Scientist: The target is a DUF5615 domain-containing protein from a Candidatus Bathyarchaeota archaeon, possibly just one domain of it, and the binder is a nanobody.

Target sequence: MAEYPPRGMKNRELASLTIRKRYVLLTRDRDFANTIMYPPKQFHGIIVLNIHPPKAEKLIRGIESLLAKVKDYEGKLIIVKDGSFEIIEDKS

Starting nanobody: QVQLVESGGGSVQPGGSLRLSCVVSGYTSSISSVGWFRQVPGKGLEWVSGIRRNNDYTYYADSVKGRFTISQDNAKNTVYLQMNSLKPEDTAMYYCAAYELLFGLQLLRIYWGKGTQVTVSS

Here is the predicted structure of the unmutated complex.
């Protein structure tokens, strides 16, 4: 699949795409932090960006900081905040 | 498919210089930034430097500021890391990474190169 997903793609379609393509999901949508609806074990990493204001520069800097500290994302849910991050479901 | 290929690694004496290249191929219009990371065996991944593709804004880790320079030639889809005044502690595998921003910043993809080895020894 070479085309970009359409604007407003439903969360279930995005989840299915990321699982099939084996992507790490990086999103600002906090719905993906719901571990009942989106069990981290089914994913190759879920990173939820809780950075305000959500400027591209701040988002990229937050991801760069995370990448320097975390090597393995498989099955994890990670919440990224300004200057910090929290790993959820590390033992699930 | 976006692919990244690093080159320019090698062995040098302390105080020497190397220039790393990262060629980004595939669909590049959505790539917003390119960065360099390094990894010393037995240690975690360390961020080194980054550059934004649209305005050439550059930024550096404190450990390399003043010695390393990141730059780009967007006509060649290439990002460079000029490494001067190299020290033994700069010895590492160096990786480039490209950041793709999608859907108005709702989604981000990261692409990695295979790495190129830099060894600084007396």

Numbering each chain sequentially, without an antibody scheme, where is the site?

Colleague: The nanobody's CDR3 loop lies along the target strand around L26. CDR3, CDR2 and framework residues also meet the target helix carrying I60, E64 and L67. All structures and binding effects here come from computation, not measurement.

Scientist: What does L105Y/L107V do in CDR3? L105 rests on target A56 and L59 and makes a backbone hydrogen bond to target R28, while L107 touches target L14.

Colleague: Predicted binding is improved, and this variant becomes the parent sequence. The nanobody repositions: Y105 only grazes target L26 and A56, V107 meets target Y23, and several CDR3 backbone hydrogen bonds go. Binder L45, W47 and Y99 gain contacts with target K71, A68 and L67, respectively. The new seating may explain the gain, but neither mutation can be credited alone.

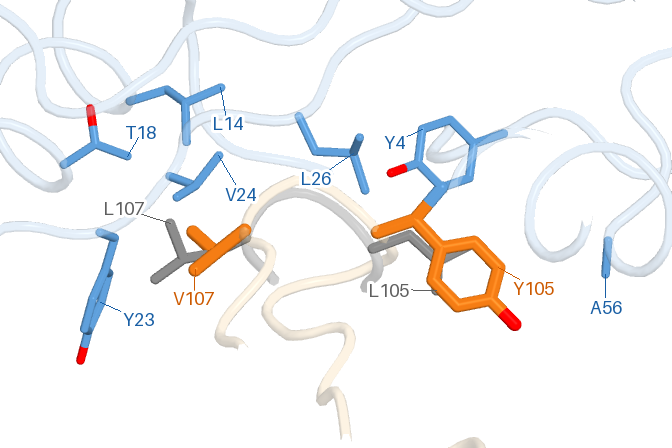
L105Y/L107V near target Y23, L26 and A56, with the old binder laid onto the new pose, old side chains gray, new ones orange and target residues blue. These views use one predicted model apiece and draw its polar contacts as dashes; a bond that most other predictions lack is treated as absent in the text.

Scientist: Y105 only brushes target L26 and A56. What about Y105K?

Colleague: It scores far below the parent sequence, and the complex cannot be placed reliably. A charge is probably unwelcome beside those nonpolar residues.

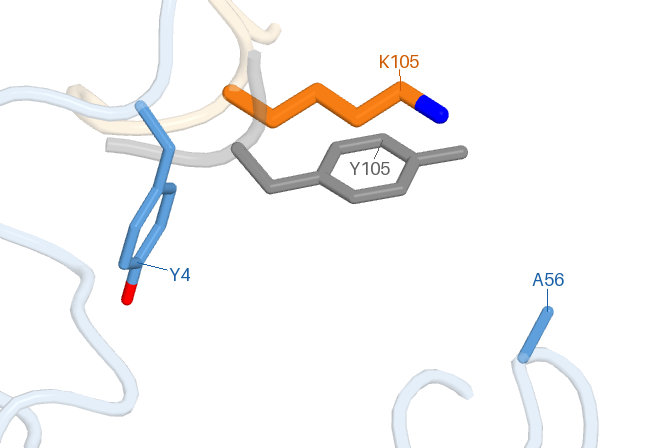
Y105K with target Y4 and A56.

Scientist: And Y105L/Q106M? Next to that lightly engaged tyrosine, Q106 touches target L14 and pairs its backbone with target L26.

Colleague: Predicted binding is essentially unchanged, so the parent sequence stays. L105 finds target I60, and M106 keeps both glutamine contacts. Binder F103 gains target P5 while binder R52 loses target I60, so the changes may offset each other.

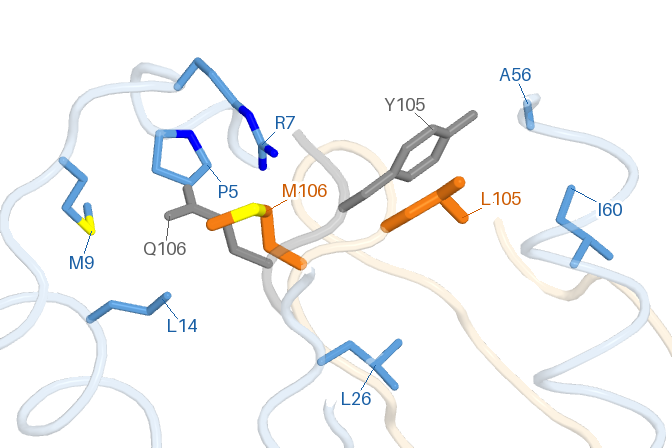
Y105L/Q106M among target L14, L26 and I60.

Scientist: Further along CDR3, I110 sits against target L67 and Y73. How does I110V fare?

Colleague: Predicted binding is greatly improved, and V110 is carried forward. Valine, one carbon smaller, keeps L67 but gives up Y73, and binder W47 loses target A68. Those losses don't explain the gain. Perhaps the smaller side chain lets the loop settle better, since binder Y105 now reaches target P5, and Q106 reaches target G8 and M9.

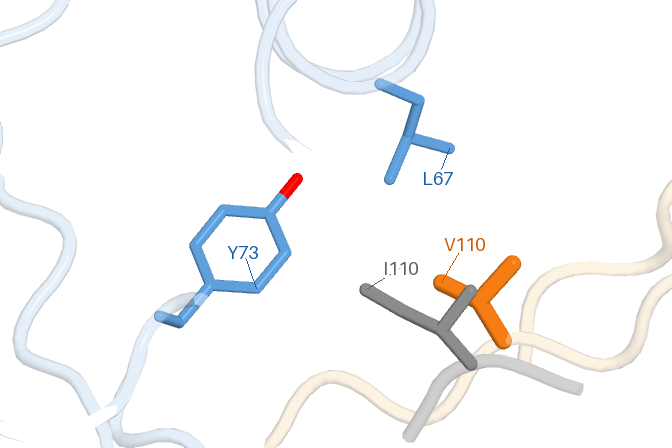
I110V beside target L67 and Y73.

Scientist: What about Y57N/F103L? Y57 in CDR2 leans on target E57, and F103 in CDR3 on target M9, L17 and Y23.

Colleague: That variant scores below the parent sequence. N57 makes no lasting contact, and L103 only skims target L17. Binder R52 gains a salt bridge to target E64 and binder Y59 a hydrogen bond to target E57, but these apparently cannot make up for two lost aromatic rings.

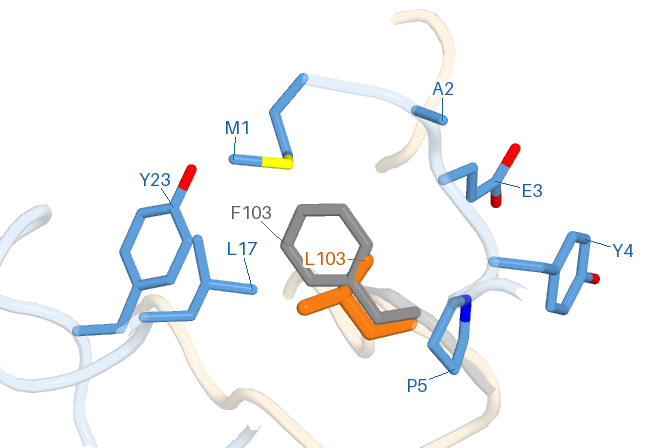
F103L near target P5, L17 and Y23.

Scientist: R52 in CDR2 forms salt bridges with target E3 and E57 and lies against target I60. What happens with R52E?

Colleague: Predicted binding is sharply reduced. Both bridges disappear, leaving only a faint contact with I60. Glutamate puts a negative charge near two acidic target residues, so repulsion likely replaces attraction.

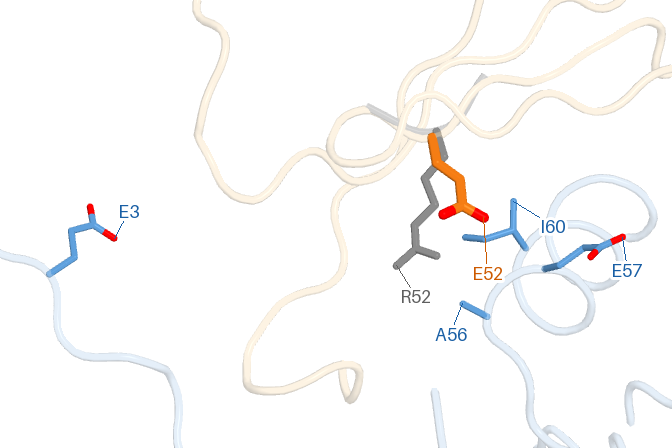
R52E with target E3, E57 and I60.

Scientist: How about Y99T/Y105L? Y99 in CDR3 hydrogen-bonds to target E64 and covers both it and L67, while Y105 rests on target P5.

Colleague: The pair scores well below the parent sequence. T99 loses the hydrogen bond and hardly reaches target I63 and L67, and L105 trades P5 for target L59. Threonine has a hydroxyl but probably lacks the reach, though either mutation could be responsible.

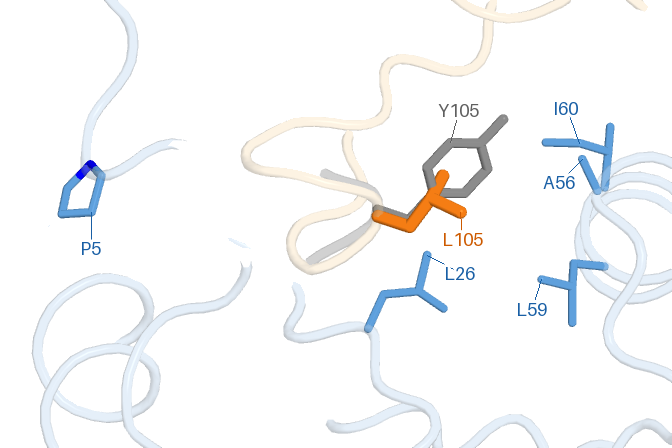
Y105L near target P5 and L59.

Scientist: L101 in CDR3 lightly touches target L26, I60 and I63, and V107 sits on target Y23. What does L101I/V107L give?

Colleague: Predicted binding is greatly reduced. I101 still brushes L26 and I63, and L107 adds target T18. However, binder F103 loses target M9 and L17, and framework W112 loses target K71. Even these conservative swaps may disturb how the loop sits.

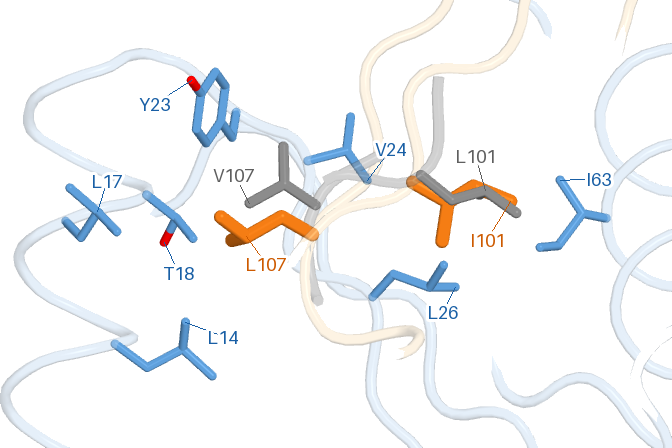
L101I/V107L among target T18, Y23, L26 and I63.

Scientist: What does Y105L/Q106M do with V110 present? Y105 now touches target P5. Q106 contacts target G8, M9 and L14, hydrogen-bonds to the M9 backbone and pairs its own backbone with target L26.

Colleague: This time it scores far below the parent sequence. L105 just grazes L26, and M106 keeps only L14 and the backbone pairing. Methionine lacks the amide that can bond to M9. The same pair made little difference earlier, probably because that parent sequence lacked the P5, G8 and M9 contacts at these positions.

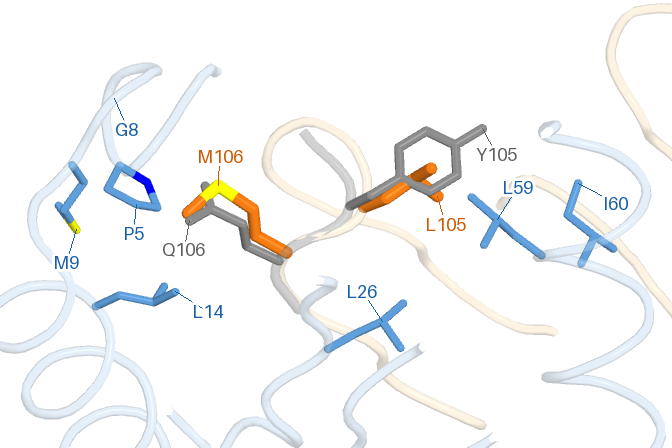
Y105L/Q106M with target P5, G8, M9, L14 and L26.

Scientist: And R52S/V107I? R52 bridges to target E3 and E57, and V107 meets target Y23.

Colleague: Predicted binding is again much reduced. S52 has no consistent partner, while I107 keeps Y23. Binder F103 also loses target M9 and L17. A short, neutral serine cannot form the salt bridges, a plausible cause, although the extra bulk at 107 may contribute.

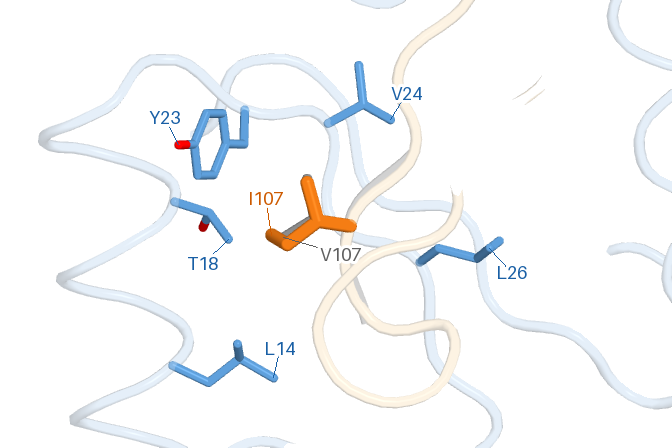
V107I near target L14, T18 and Y23.

Scientist: What about S32L/Q106V? S32 in CDR1 scarcely reaches target I60, and Q106 holds target G8, M9, L14 and L26.

Colleague: It scores far below the parent sequence. L32 makes fuller contact with I60, but V106, like methionine, retains only L14 and the L26 backbone pairing. This suggests glutamine's side chain matters, though the effect of L32 cannot be separated out.

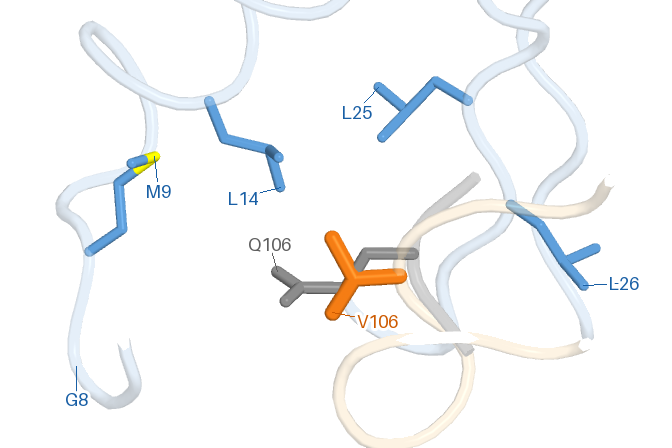
Q106V with target G8, M9, L14 and L26.

Scientist: R52K/Y105R replaces the arginine at target E3 and E57 and the tyrosine at target P5. How does it do?

Colleague: Predicted binding is severely reduced, and no dependable arrangement emerges. Lysine preserves the charge at 52, while arginine brings one to 105, as Y105K did. That may be the trouble, leaving open whether K52 alone would serve.

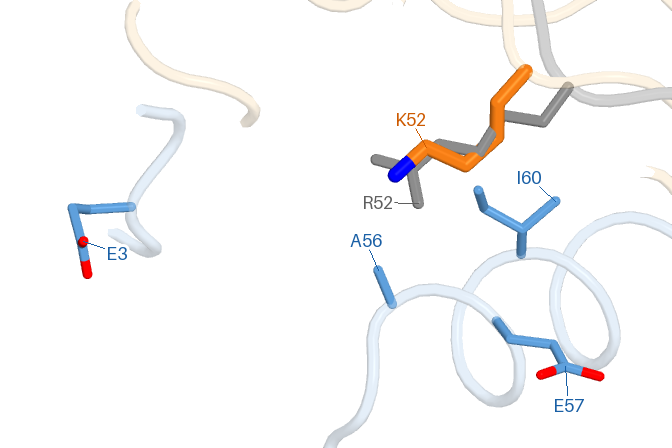
R52K beside target E3, E57 and I60.

Scientist: L101 has only glancing contacts with target L26, I60 and I63. What does L101G do?

Colleague: The variant scores far below the parent sequence. G101 loses those contacts, and although a few appear along the target helix, binder F103 loses target M9 and L17, and W112 loses target K71. Leucine may support the loop's shape, whereas glycine leaves a gap and loosens the backbone.

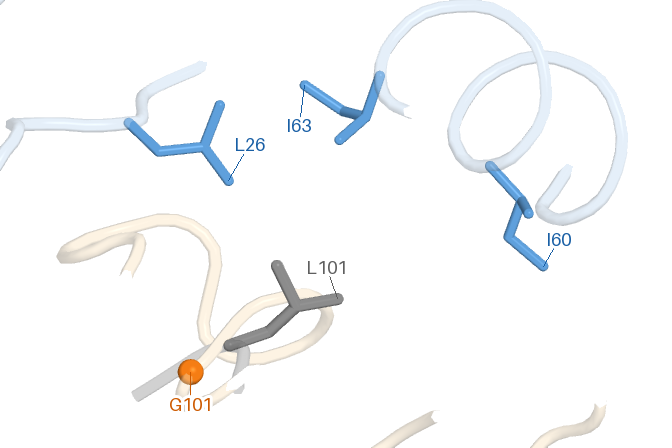
L101G with target L26, I60 and I63.

Scientist: And G35Y/V107K? G35 in CDR1 just brushes target E64, and V107 lies against target Y23.

Colleague: Predicted binding is greatly reduced, with the nanobody's placement too uncertain to read contacts. Tyrosine may not fit in a glycine's space, and lysine brings charge to a largely nonpolar patch. Either could be enough.

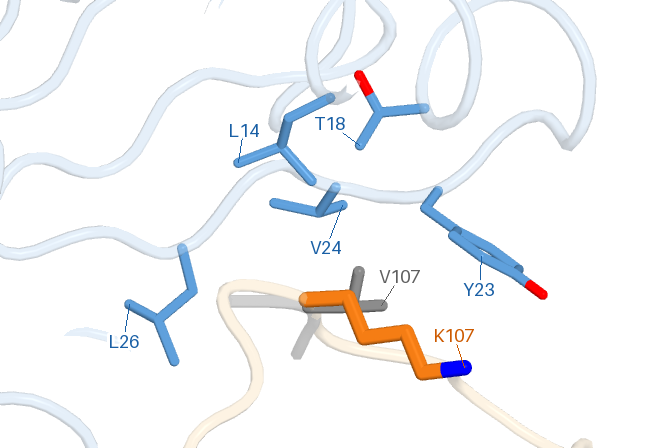
V107K near target L14, Y23 and L26.

Scientist: How does Y105V fare, replacing the ring that rests on target P5?

Colleague: It scores well below the parent sequence. V105 loses P5 and makes only slight contact with target L26. Nonpolar character alone seems insufficient here, and valine is probably too short.

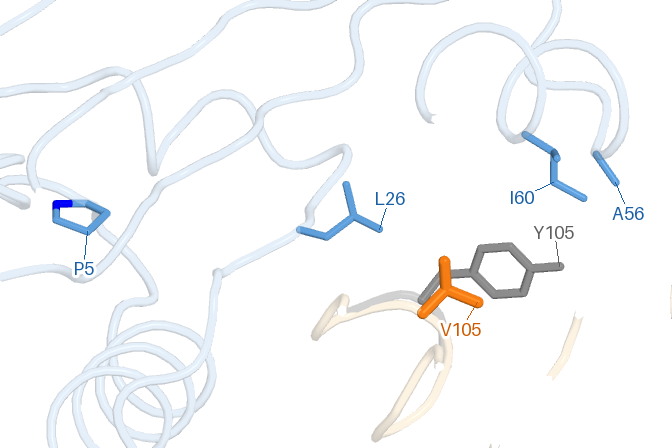
Y105V with target P5 and L26.

Scientist: What about Q106M/V107L? Those neighbors engage target G8, M9, L14 and L26, and target Y23, respectively.

Colleague: Predicted binding is strongly reduced, and the complex has no trustworthy geometry. Losing the amide while enlarging its neighbor may unsettle this stretch, but there are no contacts to confirm that.

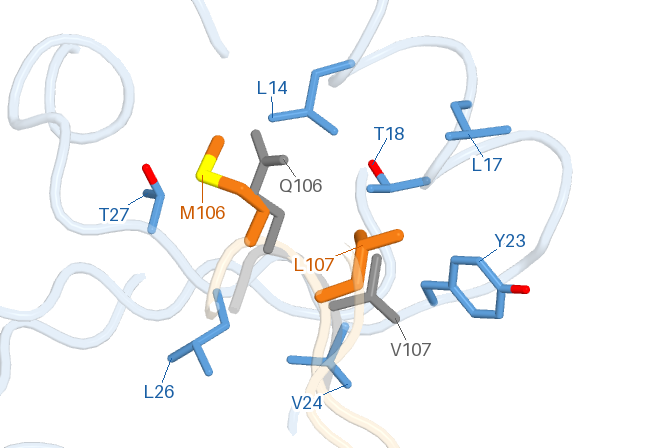
Q106M/V107L among target L14, Y23 and L26.

Scientist: And F103M/Q106V? F103 covers target M9, L17 and Y23, and Q106 also grips M9, along with its other partners.

Colleague: That scores far below the parent sequence, again without a reliable placement. Both original side chains meet M9, so replacing them together plausibly releases that target loop.

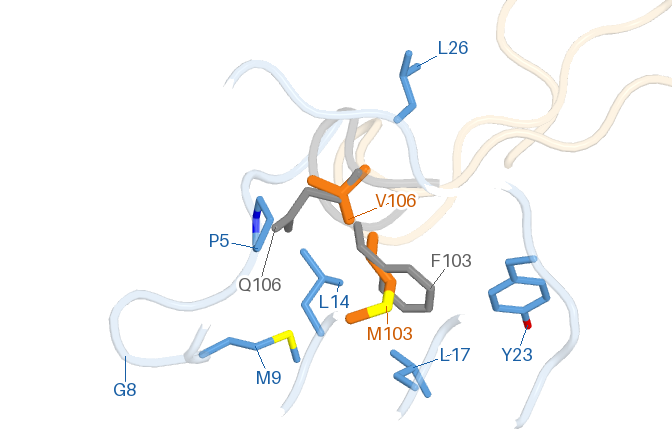
F103M/Q106V near target M9, L14, L17 and Y23.

Scientist: What does Y59R/F103Y do? Binder Y59 in CDR2 lies on target R61, and F103 on target M9, L17 and Y23.

Colleague: Predicted binding is improved, and both mutations enter the parent sequence. R59 keeps R61 and adds close contact and a salt bridge with target E64. Y103 keeps M9 and L17 but loses Y23. A new charge pair with the aromatic ring preserved is an appealing explanation, though the mutations' shares are unknown.

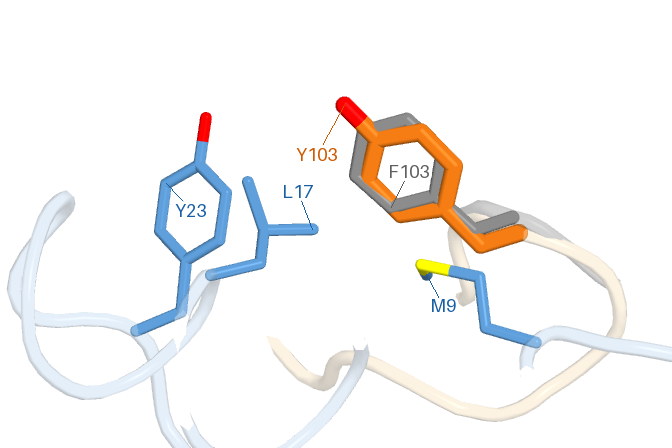
F103Y with target M9, L17 and Y23.

Scientist: How about R59Y/Y105L? R59 touches target R61 and bridges to target E64, while Y105 now rests on target P5 and L59.

Colleague: Predicted binding is greatly reduced. Binder Y59 keeps only R61, L105 merely skims target L26 and L59, and binder L108 loses contact with target V24. The lost salt bridge and the lost ring at 105 may both matter.

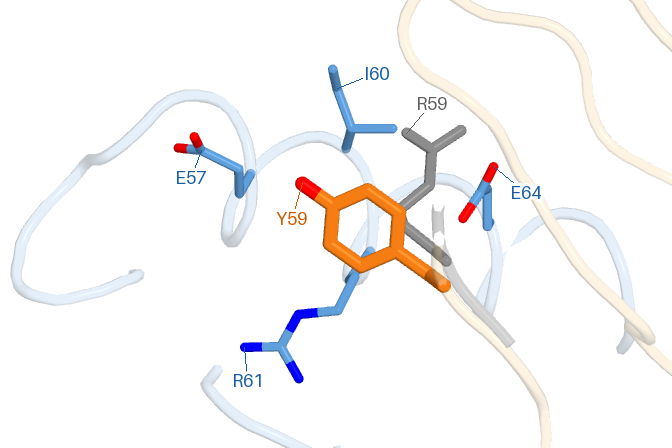
R59Y near target R61 and E64.

Scientist: Which design is best overall?

Colleague: The one carrying Y59R/F103Y/L105Y/L107V/I110V. It scores far above the starting nanobody, and its interface is predicted with confidence.

Final sequence: QVQLVESGGGSVQPGGSLRLSCVVSGYTSSISSVGWFRQVPGKGLEWVSGIRRNNDYTRYADSVKGRFTISQDNAKNTVYLQMNSLKPEDTAMYYCAAYELLYGYQVLRVYWGKGTQVTVSS

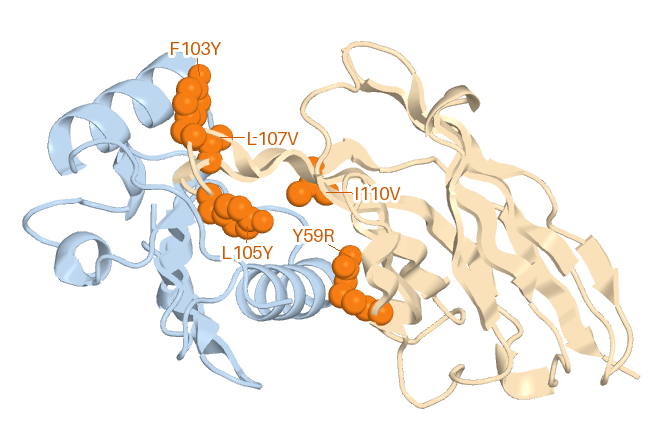
The whole final complex, with the target pale blue, the binder pale orange and side chains that differ from the start as orange spheres.

Scientist: So what does this target want from a binder?

Colleague: The predictions favor a closely fitted CDR3, with the backbones of Q106 and L108 paired to target L26 and V24. They favor an aromatic ring at 103 for target M9 and L17, tyrosine at 105 for target P5 and L59, and glutamine at 106 to bond with the M9 backbone. Leucine suits 101, and compact valines suit 107 and 110, against target Y23 and L67.

The target's acidic residues appear to want arginine at binder 52, facing E3, and at binder 59, facing E64, where binder Y99 adds a hydrogen bond. Framework F37, L45, W47 and W112 complete the contact along the target's E64 to K71 stretch.

Single mutations support V110, R52, L101 and Y105 most directly, while the other preferences rest on paired changes or contacts alone. The predictions argue against negative charge at 52, glycine at 101, and a positive or short side chain at 105. More tentatively, they discourage losing the ring at 99 or 103, removing the amide at 106, or enlarging 107.